# An antibody Fv against alpha-ribazole phosphatase, edit by edit

A tryptophan marked the modelled binding site on alpha-ribazole phosphatase from Ohtaekwangia, a surface that also included a methionine-bearing helix and several loops. The binder was an antibody Fv, edited by a script. All structures and outcomes here were computed, and no experiment supports the judgments of binding.

Target sequence: MEIYVIRHTTPDVAKGVCYGHSDIPVTHAFEEEVRSILSKIPQHIQIIYTSPLERCARLAAAIAAQSNVHIITDDRLKELNFGDWEMQRWDTIEQTALMRWMDNYEEECCPNGESYLQLVSRVKNFLEAIATSDHQTIAVVTHGGVIKSMKALIDKISLKDAMAYQSAYGEIIRFQV

Starting design: VH: QVQLVQSGAEVKKPGSSVKVSCKASGGTFSNSIVSWVRQAPGQGLEWMGWIVPTSGVTNYAQKFQGRVIITADESSNTAYMELNSLKSEDTAVYYCAKQGPFEYDDNEPHESYANEIWGQGTMVTVSS VL: DIVLTQTPLSLPVSLGDQASISCRSSQSLLDGFGNSYLHWYLQKPGQSPKLLIYKASNRASGVPDRFSGSGSGTDFTLKISRVEAEDLGVYFCSQSRGFKPYTFGAGTKLELK

Here is the predicted structure of the unmutated complex.
């Protein structure tokens, strides 16, 4: 099975603002970014899974229109839930809580949010669910933290090593499973 | 651009205390960590402690634990370092420094926890 | 406490030389995001220290590109590609890893031969 994972387009949010589960709209450059992504999408995708968040769902809709395939929305593909930190500037977050989380983000939850192990767990569950599919080539439209989780799970590397991977907006990553 | 302005030089007797101030101008400390660092004549840099001005949380070097008190007053944009039970070996230039720079790239925190902006230093001389 | 060991302690140079300063940490300075909390400062005579490099390899604002930092975890290097007169002074490495006490290296005096 081939999995083409696409990170959403540029979100309409100020630099330095924390967001994950928050539903951030796309920028005015959305149509231009989509055209670039569509030129790189393989012709043989059979189905699209997408995060329900607008920045992913709108991109998934554009890919589906070009490829004439169905979309399945899946909550397991949402970004890390940053909880109370959502929509705050990173430089306004209380330093001791931030330091503690940065030292052990795998096990430490953001206040009223998720830890990275919880994110990895729901991504693992998603990968297990699609492994029973009849489809040979699928697309997944999702977020940076989910891509890092998939790299850890599929490439069988530590989450620490996977966290060094930085995806660009609209980047397409191919996994063979 | 934020600047840090420290109180003037002081001459102290052994056994006394000193309180050095560090005022932010052209901005605020906000959520930034403020560190205190000293340098004895002809010596290297020695970290004394830091404070998070918004919460009052402090962290002290073990050498100074029990003698140093670091505080901050958000309303005046001023941090303070008080060193008690002064000895001649406490003769040094005392610096305050503000955390930075902050880098915001993608949706990840890029805190440096470096000392970006330094005060001019305050000479404290301890002599009998 | 995390001990930082700088080598050399004195580095005589001629102007235009390449200079290299090492800093070794007794413990890893990596966090879970791959950041190494190792910083480099220059202190010129009679002045406050000035930040040159933060998080191992990032140049601070206004720092010339002849300064570069490298390394990760425990072993770090500061390089000056072509030493200029304004670069003379004492270089310190420093670490700021988590809730542990911050520490400085002993310093490296960059001076003319």
């Amino acid at each position: 099975m081939e999995i083409y994972v696409i990170r959403h387009t540029t979100p309409d949010v100020a630099k330095g603002v924390c967001y994950g589960h928050s539903d951030i709209p796309v920028t005015h450059a959305f149509e231009e970014e989509v055209r670039s992504i569509l030129s790189k999408i393989p012709q043989h995708i059979q189905i699209i899974y997408t995060s329900p968040l607008e920045r992913c769902a709108r991109l998934a809709a554009a890919i589906a229109a070009q490829s004439n395939v169905h979309i399945i929305t899946d909550d397991r593909l949402k970004e890390l839930n940053f909880g109370d930190w959502e929509m705050q500037r990173w430089d306004t977050i209380e330093q001791t809580a931030l330091m503690r989380w940065m030292d052990n983000y795998e096990e430490e939850c953001c206040p009223n949010g998720e830890s990275y192990l919880q994110l990895v767990s729901r991504v693992k569950n998603f990968l297990e669910a699609i492994a029973t599919s009849d489809h040979q080539t699928i697309a997944v439209v999702t977020h940076g933290g989910v891509i890092k989780s998939m790299k850890a799970l599929i490439d069988k590397i530590s989450l620490k090593d996977a966290m060094a991977y930085q995806s660009a907006y609209g980047e397409i990553i191919r996994f063979q499973v | 651009q934020v600047q840090l302005v420290q109180s003037g030089a002081e001459v102290k007797k052994p056994g006394s205390s000193v309180k050095v101030s560090c005022k932010a101008s052209g901005g605020t400390f906000s959520n930034s960590i403020v560190s205190w660092v000293r340098q004895a004549p002809g010596q290297g840099l020695e970290w004394m402690g830091w404070i998070v001005p918004t919460s009052g949380v402090t962290n002290y070097a073990q050498k100074f634990q029990g003698r140093v008190i670091i505080t901050a007053d958000e309303s005046s944009n001023t941090a303070y370092m008080e060193l008690n039970s002064l000895k001649s070996e406490d003769t040094a230039v005392y610096y305050c420094a503000k955390q930075g720079p902050f880098e915001y790239d993608d949706n990840e925190p890029h805190e440096s926890y470096a000392n970006e902006i330094w005060g001019q230093g305050t000479m404290v001389t301890v002599s009998s | 406490d995390i001990v930082l060991t700088q080598t050399p302690l004195s580095l005589p140079v001629s102007l235009g030389d390449q200079a290299s300063i090492s800093c070794r940490s007794s413990q890893s300075l990596l966090d879970g995001f791959g950041n190494s909390y190792l910083h480099w400062y220059l202190q010129k005579p009679g002045q406050s220290p000035k930040l040159l490099i933060y998080k191992a390899s990032n140049r601070a604002s206004g720092v010339p590109d002849r300064f570069s930092g490298s390394g990760s975890g425990t072993d770090f290097t500061l390089k000056i590609s072509r030493v200029e007169a304004e670069d003379l002074g004492v270089y310190f490495c420093s670490q700021s890893r988590g809730f542990k006490p911050y520490t400085f290296g002993a310093g490296t005096k960059l001076e003319l031969k």

Residues are numbered sequentially along each chain, not by an antibody convention.

That tryptophan, target W90, initially met heavy-chain Y104 and P109 of CDR-H3. The same loop offered acidic side chains to target R7 and K148, while aromatic residues from both chains covered the helical surface around target M99 and M102.

## Step 1. Heavy-chain position 111

The edit E to Y at heavy-chain position 111, in CDR-H3, left predicted affinity about the same. The glutamate had hydrogen-bonded to target Q95 and rested against L98. Tyrosine kept L98, lay against target W90 and D91, and hydrogen-bonded to their backbone. One set of interactions apparently replaced another of similar worth, and the starting design was retained.

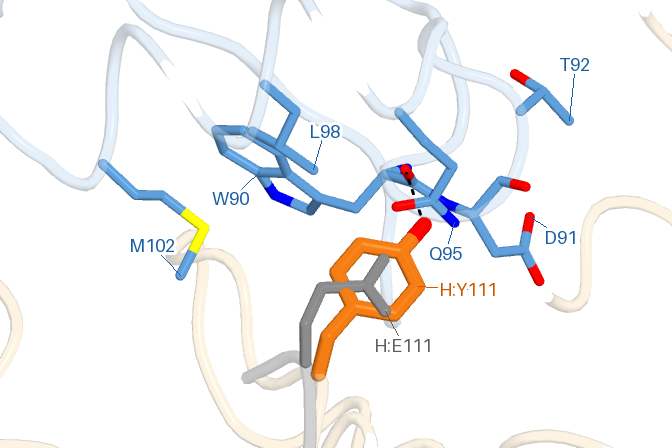
E to Y at heavy-chain position 111, with the old side chain gray, the new one orange, and target residues including W90, D91, Q95 and L98 blue. Only one of the repeated predictions is pictured each time, with dashes for its possible hydrogen bonds; only those that persist from model to model count as bonds in the text.

## Step 2. Heavy-chain position 106 and light-chain position 33

With D to H at heavy-chain position 106 and F to I at light-chain position 33, the modelled interaction got weaker. The aspartate had formed a salt bridge with target R7, and the CDR-L1 phenylalanine had nestled among target W101, M102, Y105 and M163. The variant could not be placed reliably. Losing either the charge or the broad ring could have been responsible, and both edits were dropped.

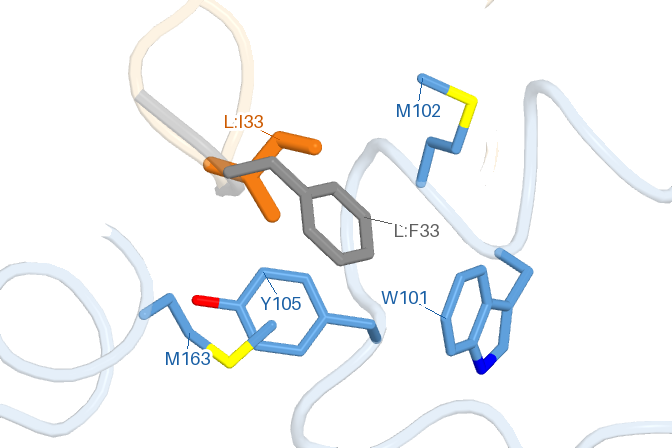
F to I at light-chain position 33, with target W101, M102, Y105 and M163.

## Step 3. Heavy-chain position 106 and light-chain positions 99 and 102

D to E at heavy-chain position 106, joined by F to R at light-chain position 99 and Y to A at light-chain position 102, was disfavored by the calculation. No dependable pose emerged. Glutamate preserved the charge facing target R7 but lengthened its reach. In CDR-L3, arginine replaced a ring that had covered target T96, M99 and R100, possibly bringing like charges together. Light-chain Y102 had made no steady target contact. The costs could not be separated, and all three edits were discarded.

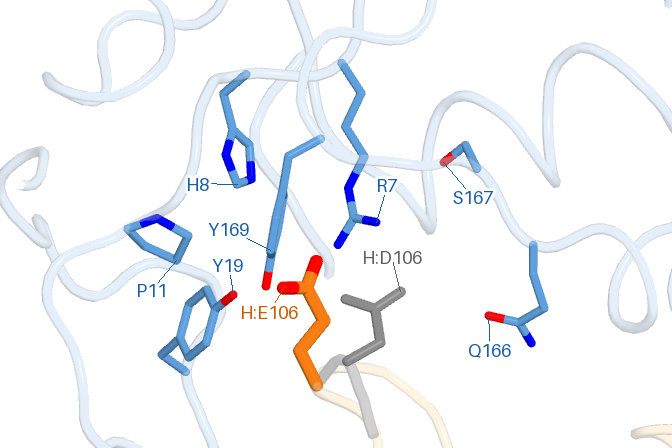
D to E at heavy-chain position 106, with the variant laid onto the earlier design's pose near target R7, Y19 and Q166.

## Step 4. Heavy-chain position 107 and light-chain position 102

After N to L at heavy-chain position 107 and Y to L at light-chain position 102, predicted affinity fell. The CDR-H3 asparagine had leaned on target Y19 and hydrogen-bonded to its backbone, a bond that a leucine side chain cannot make. The light-chain tyrosine may have supported the binder's own loops. With the variant's placement uncertain, both explanations remained open, and neither edit was kept.

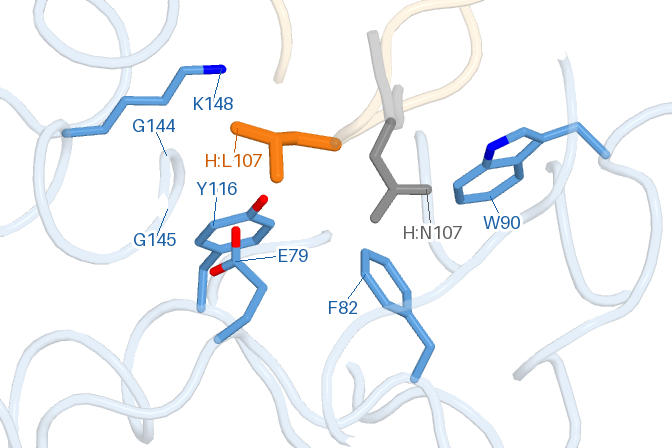
N to L at heavy-chain position 107, with target E79, F82, W90 and Y116.

## Step 5. Heavy-chain position 101

P to L at heavy-chain position 101 made little difference to the modelled interaction. This CDR-H3 proline had lacked a consistent target partner, whereas leucine reached target D91. The pose shifted: heavy-chain F102 moved from target D91 to L98 and M102, and heavy-chain E108 lost its hydrogen bond to target Q166. Gains and losses seemed to cancel, and proline stayed.

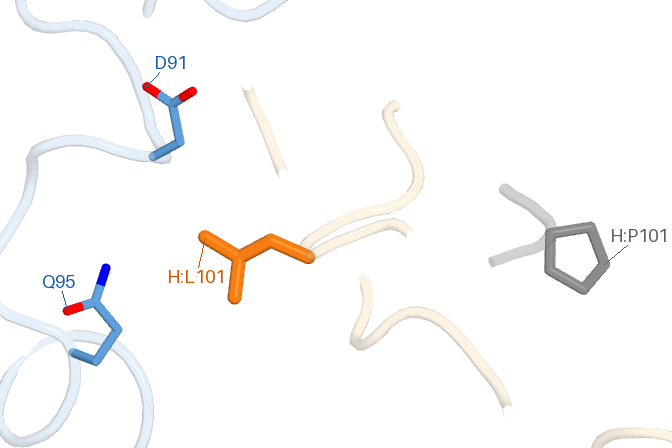
P to L at heavy-chain position 101, with the old binder laid onto the new pose beside target D91 and Q95.

## Step 6. Heavy-chain position 107 and light-chain position 32

N to P at heavy-chain position 107, paired with G to T at light-chain position 32, weakened the modelled interaction and left the pose unresolved. Proline removed the amide that had bonded to target Y19 and restricted the loop. The CDR-L1 glycine had hydrogen-bonded through its backbone to target Y105, perhaps in a conformation unsuited to branched threonine. Both edits were set aside.

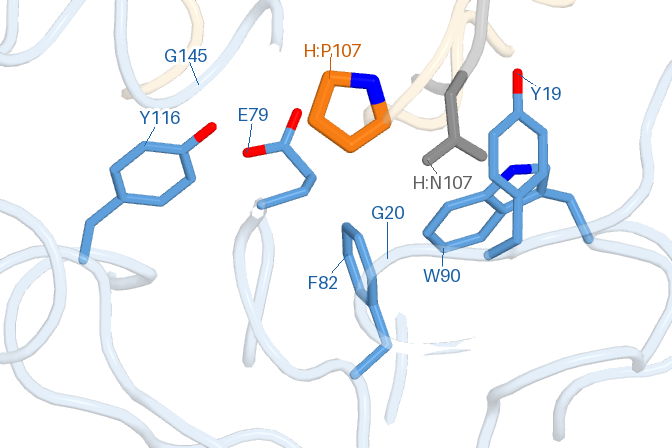
N to P at heavy-chain position 107, with target Y19, G20, E79 and W90.

## Step 7. Heavy-chain position 52

With V to I at heavy-chain position 52, in CDR-H2, predicted affinity held roughly level. Both side chains rested against target Q95, while nearby heavy-chain V57 lost its contact with target T96. The extra carbon found no new partner, and the starting design remained the best design so far.

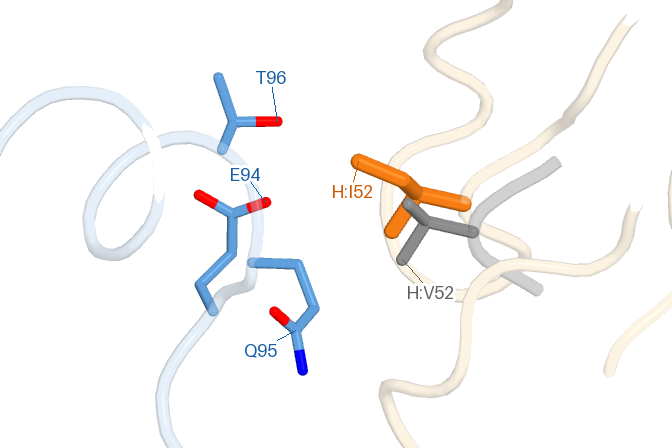
V to I at heavy-chain position 52, with target E94, Q95 and T96.

## Step 8. Heavy-chain positions 99 and 104 and light-chain position 37

The combination of Q to E at heavy-chain position 99, Y to H at heavy-chain position 104 and Y to I at light-chain position 37 was disfavored by the calculation. Heavy-chain Y104 had covered target G16, W90 and D91 and hydrogen-bonded to D91. The other two residues had only grazed target Q95 and M102, respectively. The smaller ring was therefore a plausible cause, but no reliable pose was available to check it. None of the edits was retained.

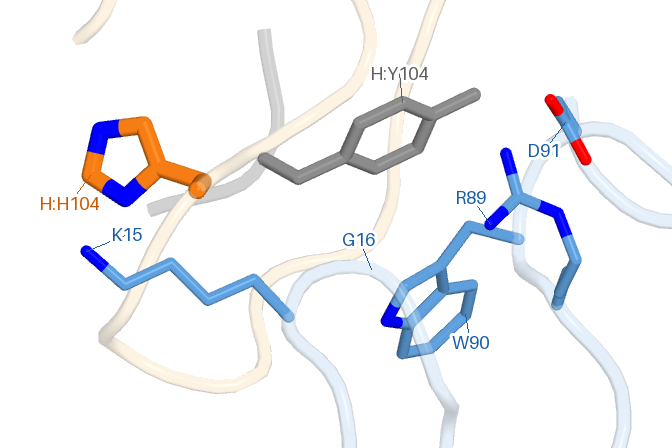
Y to H at heavy-chain position 104, with target K15, G16, W90 and D91.

## Step 9. Heavy-chain position 104 and light-chain position 30

Y to P at heavy-chain position 104 and L to W at light-chain position 30 together lowered predicted affinity. Proline could supply neither the aromatic face against target W90 nor the hydroxyl for D91. The CDR-L1 leucine had made no lasting target contact, although a bulky tryptophan might have disturbed its loop. The variant settled into no clear pose and was dropped.

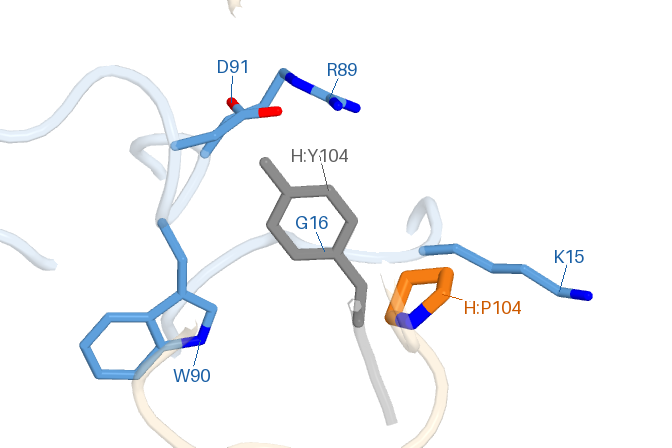
Y to P at heavy-chain position 104, with target K15, G16, W90 and D91.

## Step 10. Heavy-chain position 55

After S to L at heavy-chain position 55, the modelled interaction got weaker. This CDR-H2 serine had merely brushed target E94, and the variant could not be positioned with confidence, so the contacts did not explain the result. A larger, nonpolar group may have suited this polar edge poorly. Serine was kept.

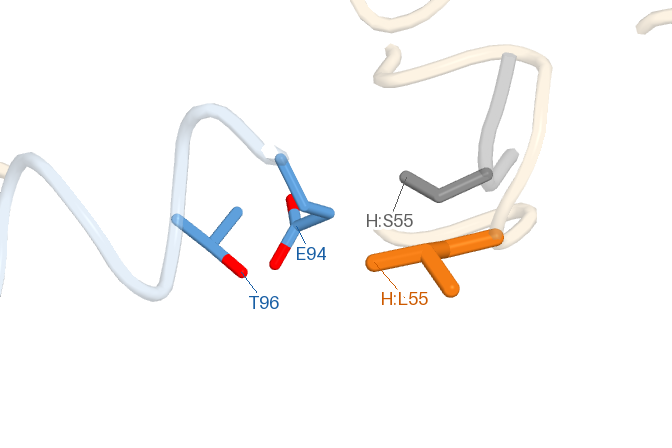
S to L at heavy-chain position 55, with target E94 and T96.

## Step 11. Heavy-chain positions 52 and 111 and light-chain position 31

When V to I at heavy-chain position 52 and E to Y at heavy-chain position 111 came together with D to Y at light-chain position 31, predicted affinity rose sharply. The CDR-L1 aspartate had only skimmed target M102 and K160. Tyrosine lay against target M102 and D103 and hydrogen-bonded to the D103 backbone. Heavy-chain I52 now spanned target Q95 and T96, and heavy-chain Y111 rested on Q95 where glutamate had made a hydrogen bond. Heavy-chain I33 also reached target M99, although the losses included the salt bridge from light-chain R97 to target D103.

An aromatic ring plausibly suited a methionine and a neighboring acid better than a carboxylate did. Both heavy-chain edits had been neutral alone, but the light-chain edit was never isolated, so cooperation remained possible. All three were carried forward in the best design so far.

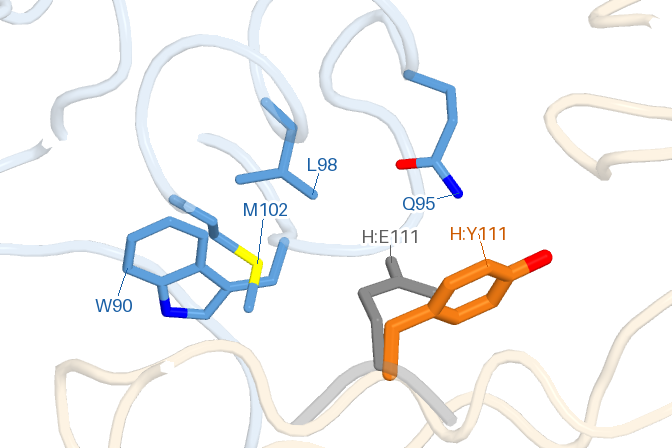
E to Y at heavy-chain position 111, with target W90, Q95, L98 and M102.

## Step 12. Heavy-chain positions 52 and 109 and light-chain position 99

I to A at heavy-chain position 52, P to L at heavy-chain position 109 and F to Y at light-chain position 99 made the modelled interaction much weaker. Alanine gave up the close fit against target Q95 and T96. Proline had sat among target W90, L98, W101 and M102, of which leucine kept only W90. The light-chain ring stayed on target M99 but exchanged D103 for T96. Lost nonpolar contact was a likely cause, though no single edit could be blamed, and all were discarded.

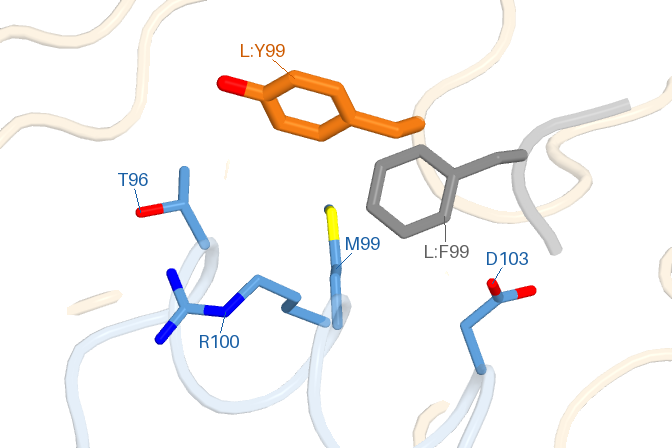
F to Y at light-chain position 99, with target T96, M99, R100 and D103.

## Step 13. Heavy-chain positions 102 and 107

F to I at heavy-chain position 102 with N to D at heavy-chain position 107 left predicted affinity essentially unchanged. Isoleucine kept the ring's contact with target D91 but not W90. Aspartate lost the asparagine's hydrogen bonds to target Y19 and E79 and placed a negative charge near E79. These contacts did not explain why the pair was tolerated. The best design so far stood.

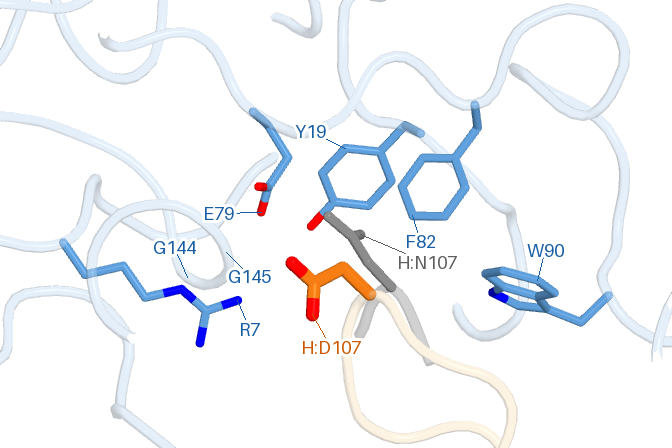
N to D at heavy-chain position 107, with target R7, Y19, E79 and W90.

## Step 14. Heavy-chain position 57

V to L at heavy-chain position 57, in CDR-H2, was favored by the calculation and carried forward. Both side chains made only glancing contact with target T96. Elsewhere, heavy-chain Y104 slipped off target W90, and light-chain Y31 lost its bond to the target D103 backbone. The contacts offered no explanation for the gain.

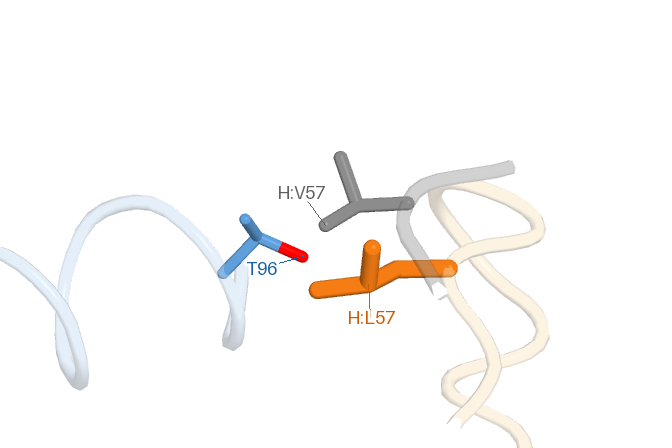
V to L at heavy-chain position 57, with target T96.

## Step 15. Heavy-chain position 57 and light-chain position 37

With L to E at heavy-chain position 57 and Y to N at light-chain position 37, the modelled interaction got stronger. Glutamate lay along target T96, which leucine had scarcely reached, and formed a salt bridge with target R100. The light-chain edit removed a marginal contact with target M102. Among other adjustments, heavy-chain Y104 regained target W90, while heavy-chain P109 left target L98. The new charge pair was a plausible contributor, but the edits were not tested separately. Both entered the best design so far.

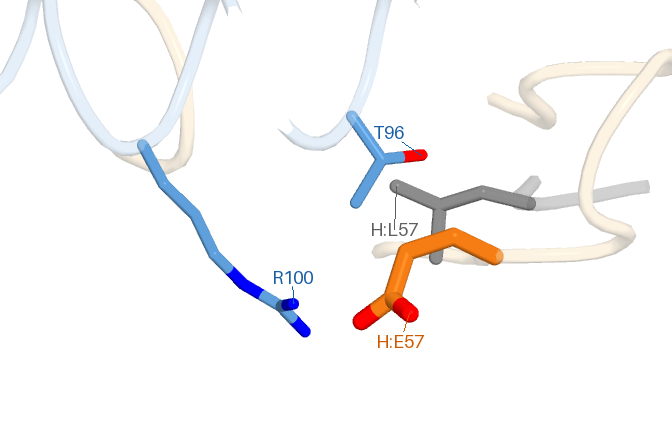
L to E at heavy-chain position 57, with target T96 and R100.

## Step 16. Heavy-chain positions 55, 104 and 113

Three heavy-chain edits, S to E at position 55, Y to R at position 104 and Y to R at position 113, sent predicted affinity steeply down. Glutamate kept serine's hydrogen bond to target T96 and added others, but sat close to the like charge of target E94. Arginine at position 104 only brushed target K15 and G16, where tyrosine had covered both along with W90. At position 113, contact with target M99 survived. Repulsion and lost aromatic contact may have outweighed the new bonds, and the edits were dropped.

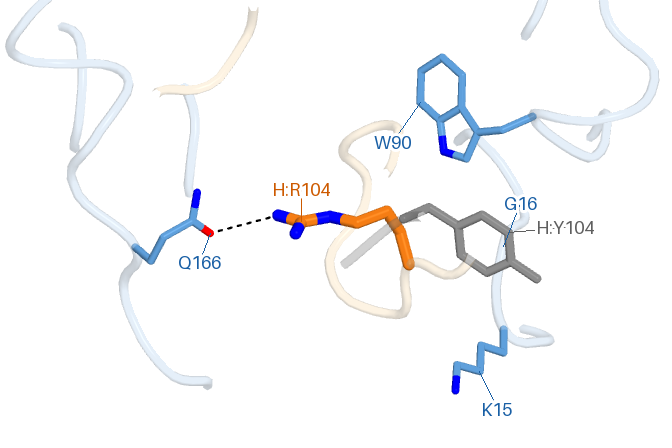
Y to R at heavy-chain position 104, with target K15, G16, W90 and Q166.

## The resulting design and what the target wants

The overall best was the design from step 15, with a confidently modelled interface and a predicted affinity far above that of the start. It carried heavy-chain I52, E57 and Y111 and light-chain Y31 and N37.

Final design: VH: QVQLVQSGAEVKKPGSSVKVSCKASGGTFSNSIVSWVRQAPGQGLEWMGWIIPTSGETNYAQKFQGRVIITADESSNTAYMELNSLKSEDTAVYYCAKQGPFEYDDNEPHYSYANEIWGQGTMVTVSS VL: DIVLTQTPLSLPVSLGDQASISCRSSQSLLYGFGNSNLHWYLQKPGQSPKLLIYKASNRASGVPDRFSGSGSGTDFTLKISRVEAEDLGVYFCSQSRGFKPYTFGAGTKLELK

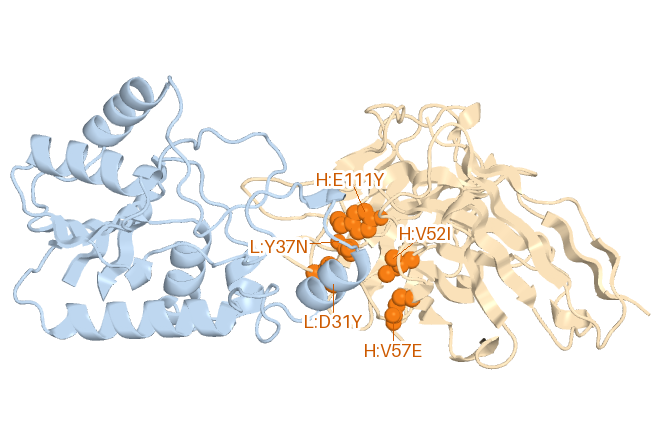
The whole final complex, with the target pale blue, the binder pale orange, and side chains that differ from the start as orange spheres.

The predictions favored broad aromatic cover of the target's methionines: heavy-chain W50 and Y113 and light-chain F99 on target M99, and light-chain Y31 and F33 on target M102. Around target W90, they favored tyrosine at heavy-chain position 104 and compact proline at 109. Heavy-chain I52 and Y111 supplied bulk against target Q95, a pairing that was favored in company with light-chain Y31.

The favored design also matched charges, with heavy-chain D106, E108 and E57 facing target R7, K148 and R100, respectively. Small polar side chains at heavy-chain positions 31, 55 and 107 supplied hydrogen bonds, although aspartate at 107 was tolerated in one pair of edits.

The calculation disfavored leucine at heavy-chain position 55 on its own. It also disfavored every variant that replaced heavy-chain Y104, D106 or P109 or light-chain G32, F33 or F99, or that put leucine or proline at heavy-chain position 107. Those edits always came with others, so the predictions support avoiding them without establishing the cost of each.